How does an antibody grip a helical surface where acidic and basic side chains sit close together, alongside a small hydrophobic patch? A charge that suits one neighbour may repel the next, and polar groups need partners to repay the water they shed. That is the problem posed by this bacterial MarR-family transcriptional regulator.

The target is: MDIDYDTGYFVTRTARAFMRVAEAQLRPLGLGVAHIPVLVCLAEEGALTQTEIAQRTHVEQPTAAALLQRMDRAGLIERSPDPRDRRATRIRLSARAEKLLPRALELLGQSNDEATAGLSSKEIETLHGLLRRALANLAAMTDEQS

The starting antibody Fv is: VH: QVQLQESGPGLVKPSETLSLTCTVSGFNIKILDLHWVRQAPGKGLEWLGVISGSGYTVYNTPFTSRLTISVDTSKNQFSLKLSSVTAADTAVYYCARASDETLRHWGQGTLVTVSS VL: EIVLTQSPDFQSVTPKEKVTITCRASQEVANYLHWYQQKPDQSPKLLIKHASQLLSGIPSRFSGSGSGTDFTLTINSLEAEDAATYYCQQSLQKPWTFGQGTKLEIK

Predicted starting complex, target first:
């Protein structure tokens, strides 16, 4: 039976395959794919609150809280009082995470290059543009505007 | 937090190569894209190009033969070279860091004058 | 290449008035259209991303709207500090492009 495989099917299957490869690459570093967006935004901004991290990584607050607790136990982040508001907690990269992140990003970049091997630069830019259009339509359907 | 600062000669002779450095302070990671944008005096913003963390570059069409953007991750530095300059290349040159596909972090800019 | 055309090029406005700046793209850009403010002798500052998303710390008098090819930046009650040049920029595809700019002056 022929099934009309749509864009959602192919995108979902591709994303799962990317995640499996990334998890395998990151495992020897003691990292998971879910850590990477948090580590990157902390590297970019220095220190953030849990709310700011959830907003920047596009996840729900309970999901962010659970992830950060696991990252704290793994020694990837450090918490401190906010100097402007002692009731607030600021989160920053640990020294260990600062050392690991460049290698993690290198491995993910290599995996991405391998996954897109044989595609021209023009094909890759076209793919990005098409995915950006689809993401915009999906965000409008879910009110994921923040 | 990421901070950017452009540096280089303020004066370049016609036909020579304009060379600029953007120094990144804070955490430098390769997945981040760095853009170069310029602005001629009294004129609008002109996107020159981008280098990705992996070294992949894209240049604006008029500059493809003259522009080279590069990265030295050991020094947290990006470079711009523009060859065969003319007076039309006189501008303030900015480096800018993209976040969420927008130019969120900008350097202060550096004026480069092309004059005999 | 995607060309962005802003209108007007220049506008002299009275404080407290509503200001509307438009940006038209030569082809579809979905919501990958962003707005920047540049004051004299300063670097550009991002105001609005993805057509309508106001950045944290930007006054609520700023808003953006539109999708596809026609976009609008609105300042609902102009303040004297809003005197600046405003640029739209598309990120749908490279090369990224800016509009030619709209200069606002307070009179």
């Amino acid at each position: 039976m022929d099934i009309d495989y749509d864009t959602g099917y192919f995108v979902t299957r591709t994303a799962r395959a990317f995640m499996r490869v990334a998890e395998a690459q990151l495992r020897p570093l003691g990292l998971g794919v879910a850590h990477i967006p948090v580590l990157v935004c902390l590297a970019e901004e220095g220190a953030l609150t849990q709310t700011e991290i959830a907003q920047r990584t596009h996840v729900e607050q309970p999901t962010a809280a659970a992830l950060l607790q696991r990252m704290d136990r793994a020694g990837l982040i450090e918490r401190s009082p906010d100097p402007r508001d002692r009731r607030a907690t600021r989160i920053r990269l640990s020294a260990r995470a600062e050392k690991l992140l460049p290698r993690a990003l290198e491995l993910l970049g290599q995996s991405n290059d391998e996954a897109t091997a044989g595609l021209s630069s023009k094909e890759i830019e076209t793919l990005h543009g098409l995915l950006r259009r689809a993401l915009a339509n999906l965000a409008a359907m879910t009110d994921e505007q923040s | 937090q990421v901070q950017l600062q452009e540096s280089g000669p303020g004066l370049v002779k016609p036909s020579e190569t304009l060379s600029l450095t953007c120094t990144v302070s804070g955490f430098n990671i390769k997945i981040l894209d760095l853009h170069w944008v310029r602005q001629a005096p009294g004129k609008g913003l002109e996107w020159l190009g981008v280098i990705s963390g992996s070294g992949y570059t894209v240049y604006n069409t008029p500059f493809t033969s003259r522009l080279t953007i590069s990265v030295d991750t050991s020094k947290n530095q990006f470079s711009l070279k523009l060859s065969s300059v003319t007076a039309a290349d006189t501008a303030v040159y900015y480096c800018a860091r993209a976040s969420d596909e927008t130019l969120r972090h900008w350097g202060q800019g550096t004026l480069v004058t092309v004059s005999s | 290449e995607i060309v962005l055309t802003q209108s007007p090029d220049f506008q002299s406005v009275t404080p407290k008035e509503k200001v509307t700046i438009t940006c038209r793209a030569s082809q579809e850009v979905a919501n990958y259209l962003h707005w920047y403010q540049q004051k004299p002798d300063q670097s550009p500052k991002l105001l609005i991303k993805h057509a309508s998303q106001l950045l944290s710390g930007i006054p609520s008098r700023f808003s953006g709207s539109g999708s596809g090819t026609d976009f609008t930046l609105t300042i609902n009650s102009l303040e004297a500090e809003d005197a600046a040049t405003y640029y739209c920029q598309q990120s749908l595809q490279k090369p990224w492009t800016f509009g030619q700019g709209t200069k606002l002056e307070i009179k």

Numbering runs sequentially along each chain, not by an antibody scheme. Every structure and binding effect here is computed, and none is measured. Each mutant is built on and compared with the working design, the best so far.

Is heavy-chain S99H with light-chain L92D worth synthesizing for tighter binding?

Probably not; predicted binding looks unchanged. Light-chain Asp92 trades leucine's packing against target Arg133 for a salt bridge and keeps the backbone hydrogen bond to target Arg132. Heavy-chain His99 loses serine's hydrogen bond to target Glu44. Gain and loss may cancel, and neither change is kept.

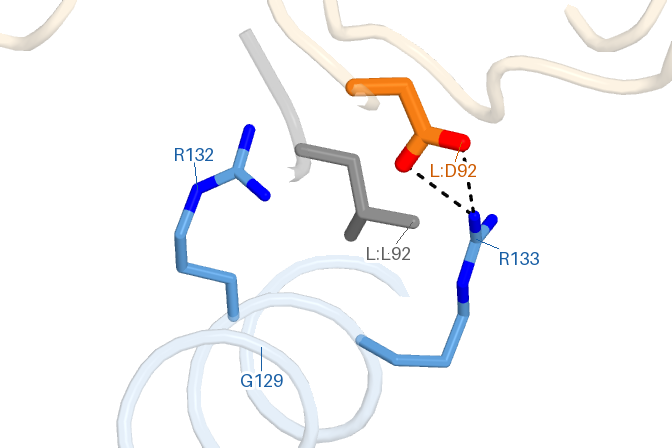
Light-chain L92D is shown by target Gly129, Arg132 and Arg133, with the old side chain gray, the new one orange and target residues blue. Here and below, any dashes link polar atoms that lie close in one sampled model; the text goes by what most predictions agree on, which may be fewer bonds.

Does heavy-chain Y56R with light-chain Q93M strengthen binding?

Yes, it is predicted to. Heavy-chain Tyr56 rests on target Ser121, whereas arginine forms a salt bridge with target Asp113. Light-chain Met93 lies against target Glu125, where glutamine had no lasting contact. The new charge pair plausibly helps, but the antibody also shifts on the target, so credit is hard to assign. Both changes enter the working design.

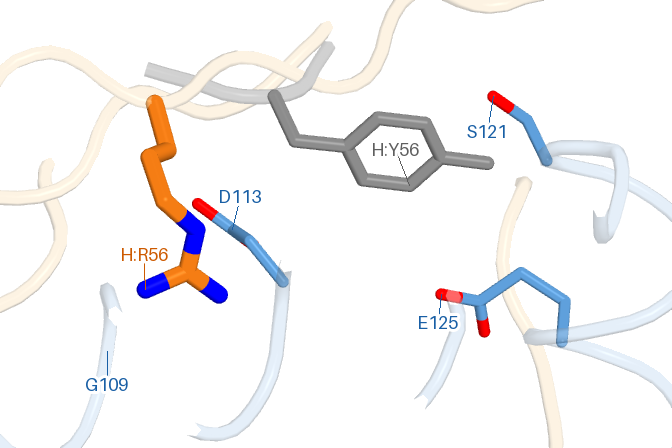
Heavy-chain Y56R is shown with target Gly109, Asp113, Ser121 and Glu125.

Would dropping heavy-chain R56S/S99G with light-chain L92I from the panel mean missing a better binder?

No; predicted binding declines sharply. The heavy-chain changes remove the side chains that pair with target Asp113 and hydrogen-bond to target Glu45, while light-chain Ile92 reshapes a side chain fitted against target Gly129, Arg132 and Arg133. The mutant cannot be placed reliably, so its contacts are unknown.

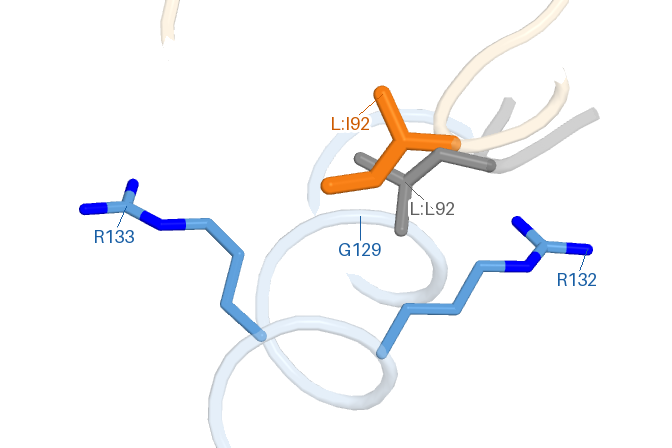
Light-chain L92I is shown with target Gly129, Arg132 and Arg133.

Is heavy-chain K30G/L32F/V58F positive, negative or null for affinity?

Positive, by prediction. Heavy-chain Phe58 reaches target Glu125, which valine did not steadily touch. Heavy-chain Phe32 leans on target Glu44 as leucine did, and Gly30 gives up lysine's contact with target Pro102. The rings may cover the glutamates' carbon stems better than the smaller side chains can. All three changes are carried forward.

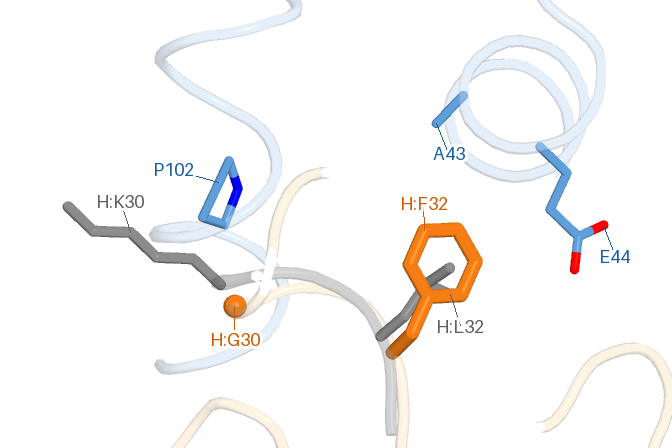
Heavy-chain K30G/L32F is shown with target Ala43, Glu44 and Pro102.

If tighter binding is the goal, is light-chain S91Q/L92Y/K94H worth making?

No, it is expected to bind far worse. Light-chain His94 offers target Glu125 a hydrogen bond in place of lysine's salt bridge. Tyr92 keeps leucine's contacts and adds a hydrogen bond to the backbone of target Gly129, while position 91 still only grazes target Arg132. Heavy-chain Glu101 also loses its salt bridge to that arginine, so two missing charge pairs may explain the fall.

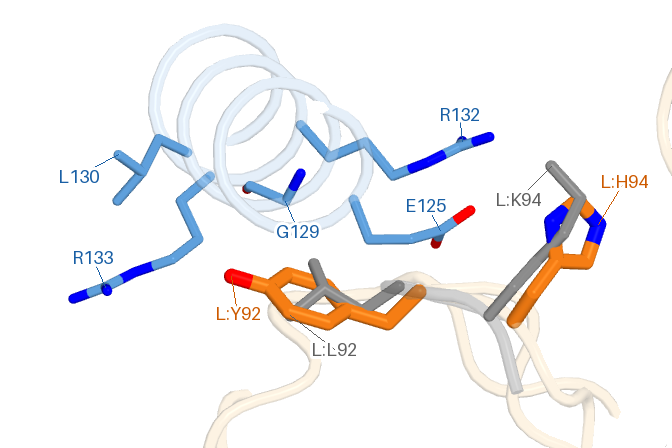
Light-chain L92Y/K94H is shown with target Glu125, Gly129, Arg132 and Arg133.

Does light-chain Y32L/L92Y tighten the hold on the target?

No, modelled binding gets much weaker. The light chain loses the Tyr32 ring that lies against target Arg132, and gains bulk where Leu92 meets the same helix. Aromatic rings suit arginine's flat, charged end, so that loss may matter, but no dependable complex emerges to confirm it.

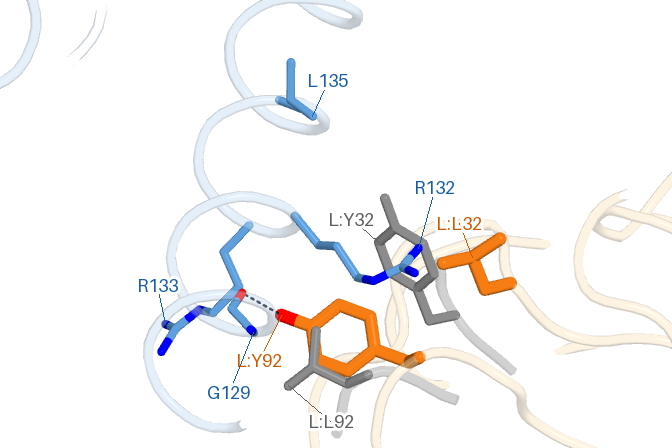
Light-chain Y32L/L92Y is shown with target Gly129, Arg132, Arg133 and Leu135.

If I leave out heavy-chain N28Y/R56K with light-chain S91Y, do I miss a better binder?

Yes, keep it; it is predicted to bind better. Heavy-chain Tyr28 settles on target Pro102, which asparagine hardly reached, and proline is a natural partner for an aromatic face. Heavy-chain Lys56 preserves the salt bridge to target Asp113, and light-chain position 91 stays marginal. Elsewhere, heavy-chain Asp100 gains a salt bridge to target Arg56, which may share the credit. All three changes join the working design.

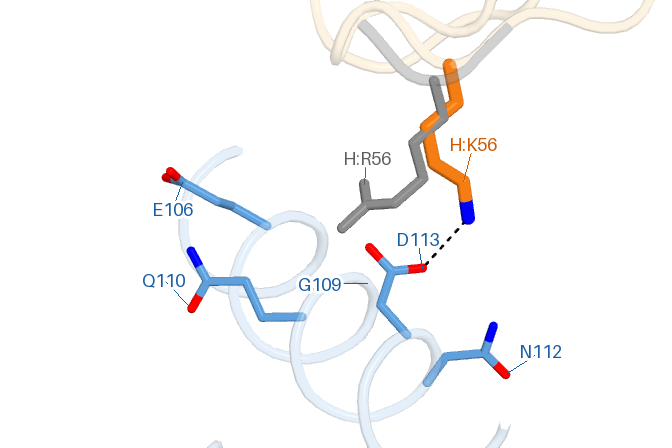
Heavy-chain R56K is shown with target Gly109, Asn112 and Asp113.

How does heavy-chain K56Q with light-chain Y32D rate for affinity?

Strongly negative, by prediction. Neutral glutamine cannot reproduce heavy-chain Lys56's salt bridge to target Asp113, and light-chain Asp32 lacks the ring that covered target Arg132. An acid might seem a match for that arginine, but this combination yields no trustworthy bound structure.

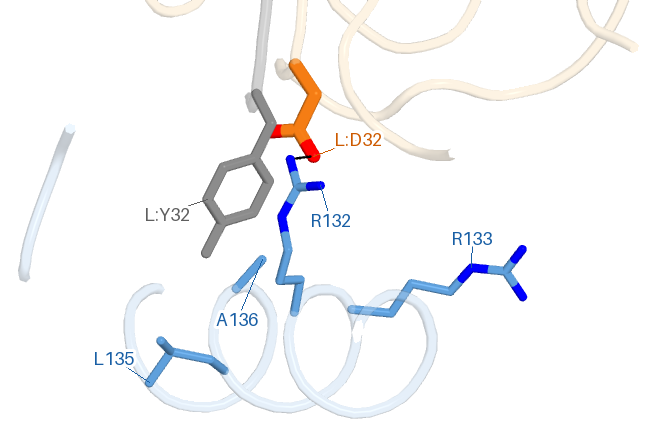
Light-chain Y32D is shown with target Arg132, Arg133, Leu135 and Ala136.

Is light-chain E28R/Q53Y/L92F worth synthesizing to gain affinity?

No, it is predicted to bind worse. Light-chain Glu28 rests against target Arg133, but arginine in its place scarcely meets it, perhaps because like charges repel. Light-chain Phe92 repeats leucine's contacts, and position 53 remains peripheral.

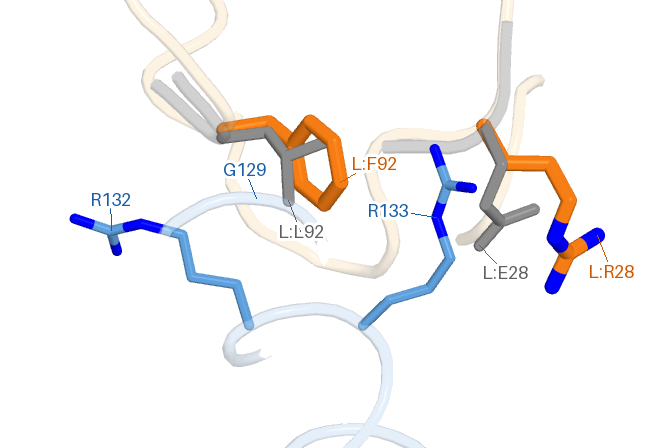
Light-chain E28R/L92F is shown with target Gly129, Arg132 and Arg133.

Does heavy-chain E101Y with light-chain E28S/K94A strengthen binding?

No, computed binding is far weaker. Two salt bridges disappear, from heavy-chain Glu101 to target Arg132 and from light-chain Lys94 to target Glu125. Light-chain Ala94 retains the backbone hydrogen bond and packing, and Ser28 swaps packing on target Arg133 for a backbone hydrogen bond. These apparently cannot replace the paired charges.

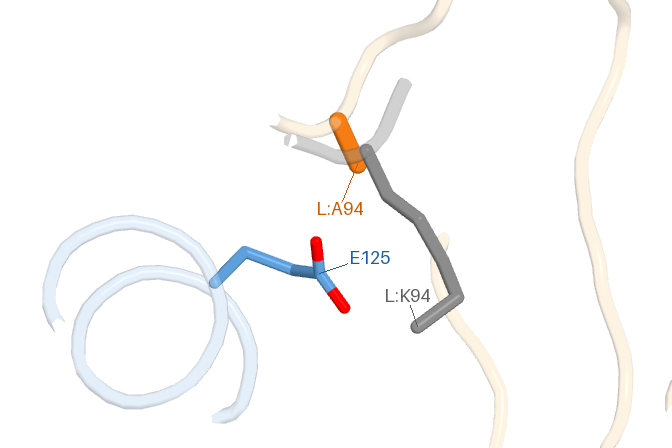
Light-chain K94A is shown with target Glu125.

Would skipping heavy-chain R97L/S99G/D100I cost me a better binder?

No; expected binding drops steeply. In the working design, heavy-chain Arg97 hydrogen-bonds to the backbone of target Glu44, Ser99 bonds to target Glu45, and Asp100 pairs with target Arg56. Their replacements at most brush the target. This charged patch seems to need polar partners, which these side chains cannot supply.

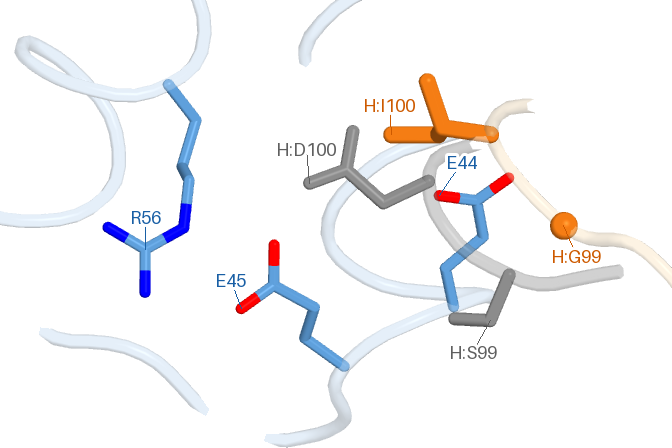
Heavy-chain S99G/D100I is shown with target Glu44, Glu45 and Arg56.

Is heavy-chain Y28L/I31E positive, negative or null for affinity?

Negative by a wide margin, the prediction says. Heavy-chain Ile31 nestles against target Leu101, Pro102 and Leu105, with heavy-chain Tyr28 on the same proline. Glutamate would bring a charge into that hydrophobic patch, a likely penalty, though the mutant's position on the target is too uncertain to show it.

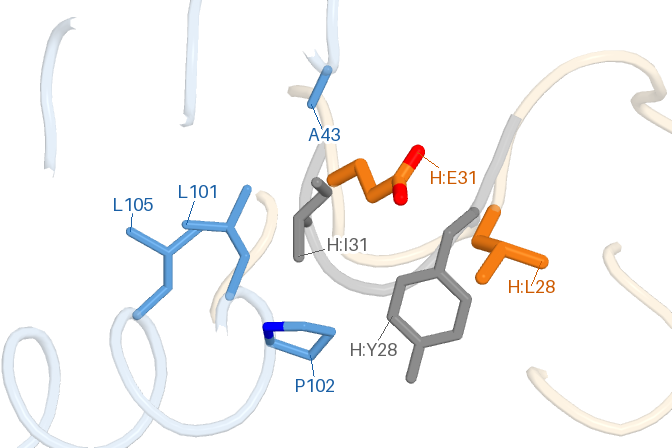
Heavy-chain Y28L/I31E is laid onto the working design's pose, with target Leu101, Pro102 and Leu105.

Should I make heavy-chain F58M with light-chain L92F if I want tighter binding?

No, it is expected to bind worse. Heavy-chain Met58 still touches target Glu125, and light-chain Phe92 still meets target Gly129, Arg132 and Arg133. The contacts do not explain the decline.

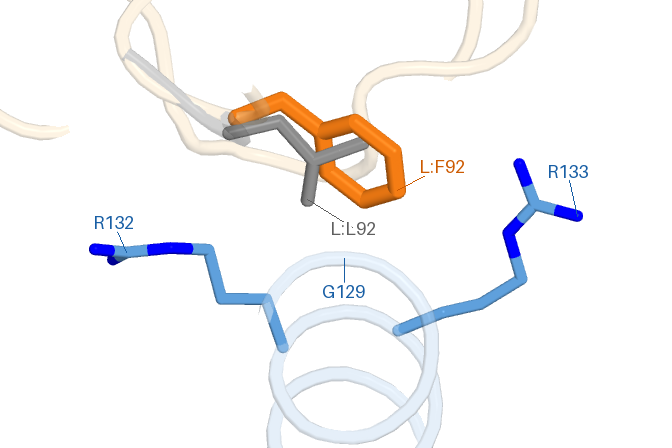
Light-chain L92F is shown with target Gly129, Arg132 and Arg133.

Does light-chain Y32Q/Y91W/K94P improve binding?

No, predicted binding weakens greatly. The light chain gives up both the ring on target Arg132 and the positive charge at target Glu125, while tryptophan enlarges a residue that had little contact. Proline may also distort the loop, but without a reliable complex these remain inferences.

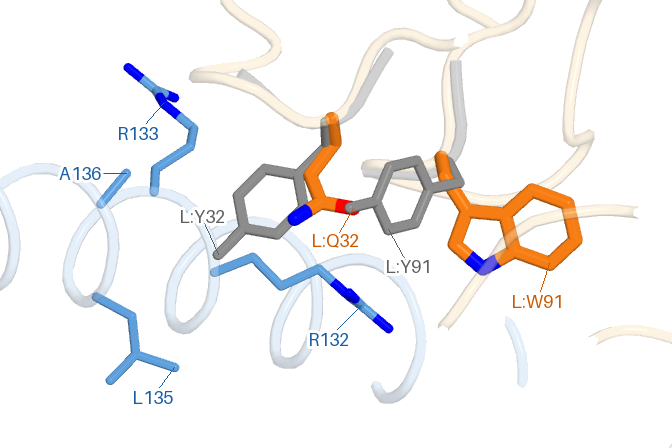
Light-chain Y32Q/Y91W is laid onto the working design's pose, with target Arg132, Arg133, Leu135 and Ala136.

Would a panel without heavy-chain Y28L/F58Y be missing a better binder?

No, it is modelled to bind about the same. Heavy-chain Leu28 contacts target Glu98 instead of Pro102, and heavy-chain Tyr58 keeps target Glu125 while adding Ser121. Tolerance of Y28L here points to I31E as the likelier culprit in their earlier pairing. The working design stays as it is.

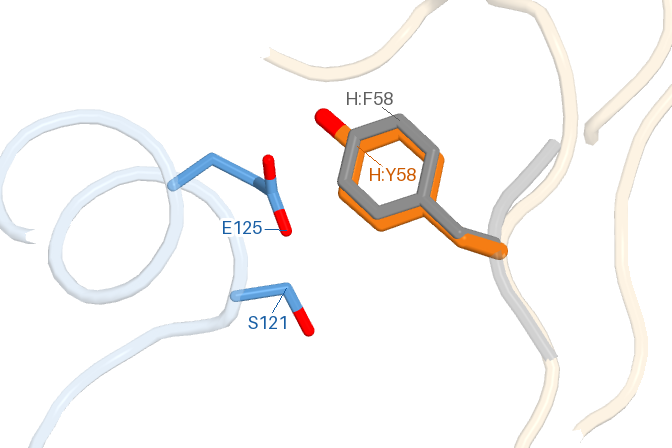
Heavy-chain F58Y is shown with target Ser121 and Glu125.

How does heavy-chain K56S/R104N with light-chain K94Y rate for affinity?

Very negative, as computed. Salt bridges to target Asp113, Glu45 and Glu125 all vanish. Heavy-chain Ser56 and Asn104 make no lasting contact, while light-chain Tyr94 keeps only packing and a backbone hydrogen bond. Removing heavy-chain Arg104 from beside target Arg56 should ease repulsion, but apparently too little to compensate.

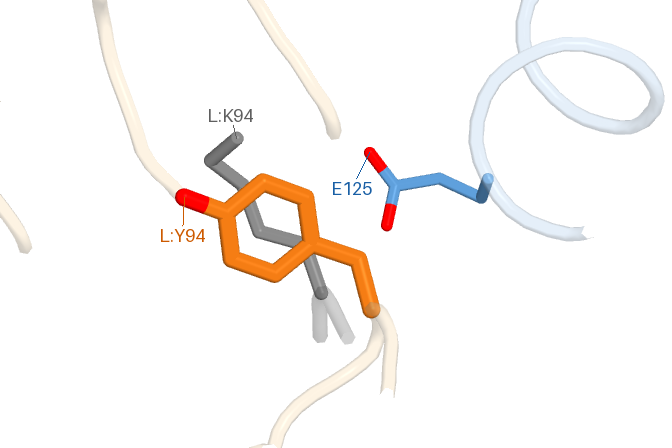
Light-chain K94Y is shown with target Glu125.

Is heavy-chain D100E/E101Y worth synthesizing for tighter binding?

No, it is predicted to bind worse. Heavy-chain Glu100 keeps the salt bridge to target Arg56 but loses the backbone hydrogen bond to target Glu44. Heavy-chain Tyr101 lies against target Arg132 without balancing its charge, as glutamate did. Either loss could be responsible.

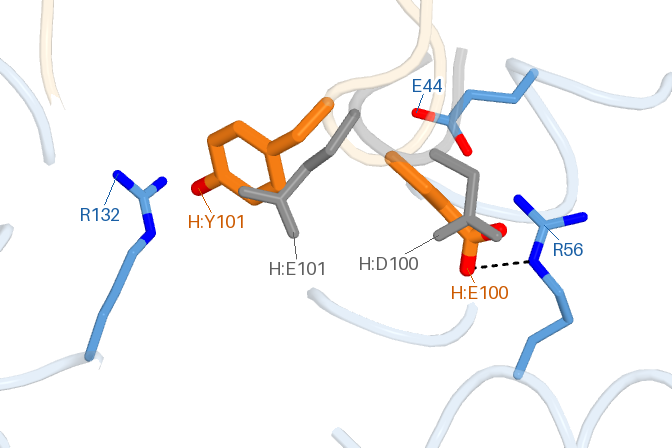
Heavy-chain D100E/E101Y is shown with target Glu44, Arg56 and Arg132.

Which design ranks best overall?

It carries heavy-chain N28Y/K30G/L32F/Y56K/V58F and light-chain S91Y/Q93M. It is predicted to bind far better than the start, with a confidently modelled interface.

Its sequence is: VH: QVQLQESGPGLVKPSETLSLTCTVSGFYIGIFDLHWVRQAPGKGLEWLGVISGSGKTFYNTPFTSRLTISVDTSKNQFSLKLSSVTAADTAVYYCARASDETLRHWGQGTLVTVSS VL: EIVLTQSPDFQSVTPKEKVTITCRASQEVANYLHWYQQKPDQSPKLLIKHASQLLSGIPSRFSGSGSGTDFTLTINSLEAEDAATYYCQQYLMKPWTFGQGTKLEIK

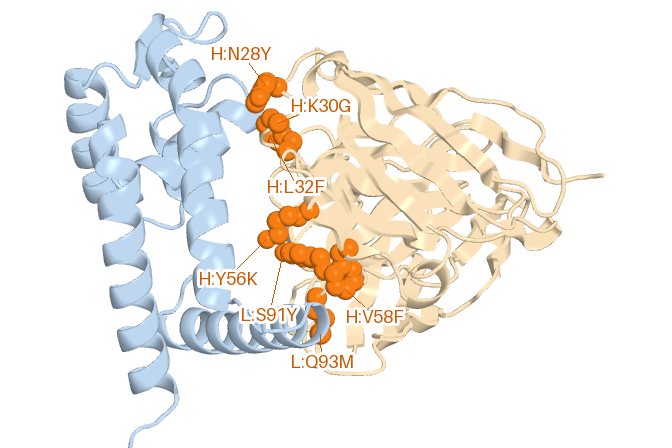
The whole final complex is shown with the target pale blue, the binder pale orange and side chains that differ from the start as orange spheres.

What does this target want from a binder?

The predictions favor matched charges across the site: heavy-chain Lys56 or Arg56 at target Asp113, light-chain Lys94 at target Glu125, and heavy-chain Asp100, Glu101 and Arg104 at target Arg56, Arg132 and Glu45, respectively. Heavy-chain Arg97 and Ser99 add hydrogen bonds around target Glu44 and Glu45.

They also favor close packing around those pairs. On the heavy chain, that means hydrophobic Ile31 on the target's leucine and proline patch, with rings at 28, 32 and 58 against target Pro102, Glu44 and Glu125, though the ring at 28 appears replaceable. On the light chain, it means Tyr32 on target Arg132, Leu92 beside target Gly129, and Met93 on target Glu125.

Because every mutant combines changes, these preferences are inferred from groups. The predictions argue against neutralizing the salt bridges, putting a charge at heavy-chain 31, removing the ring at light-chain 32 or adding one at light-chain 92.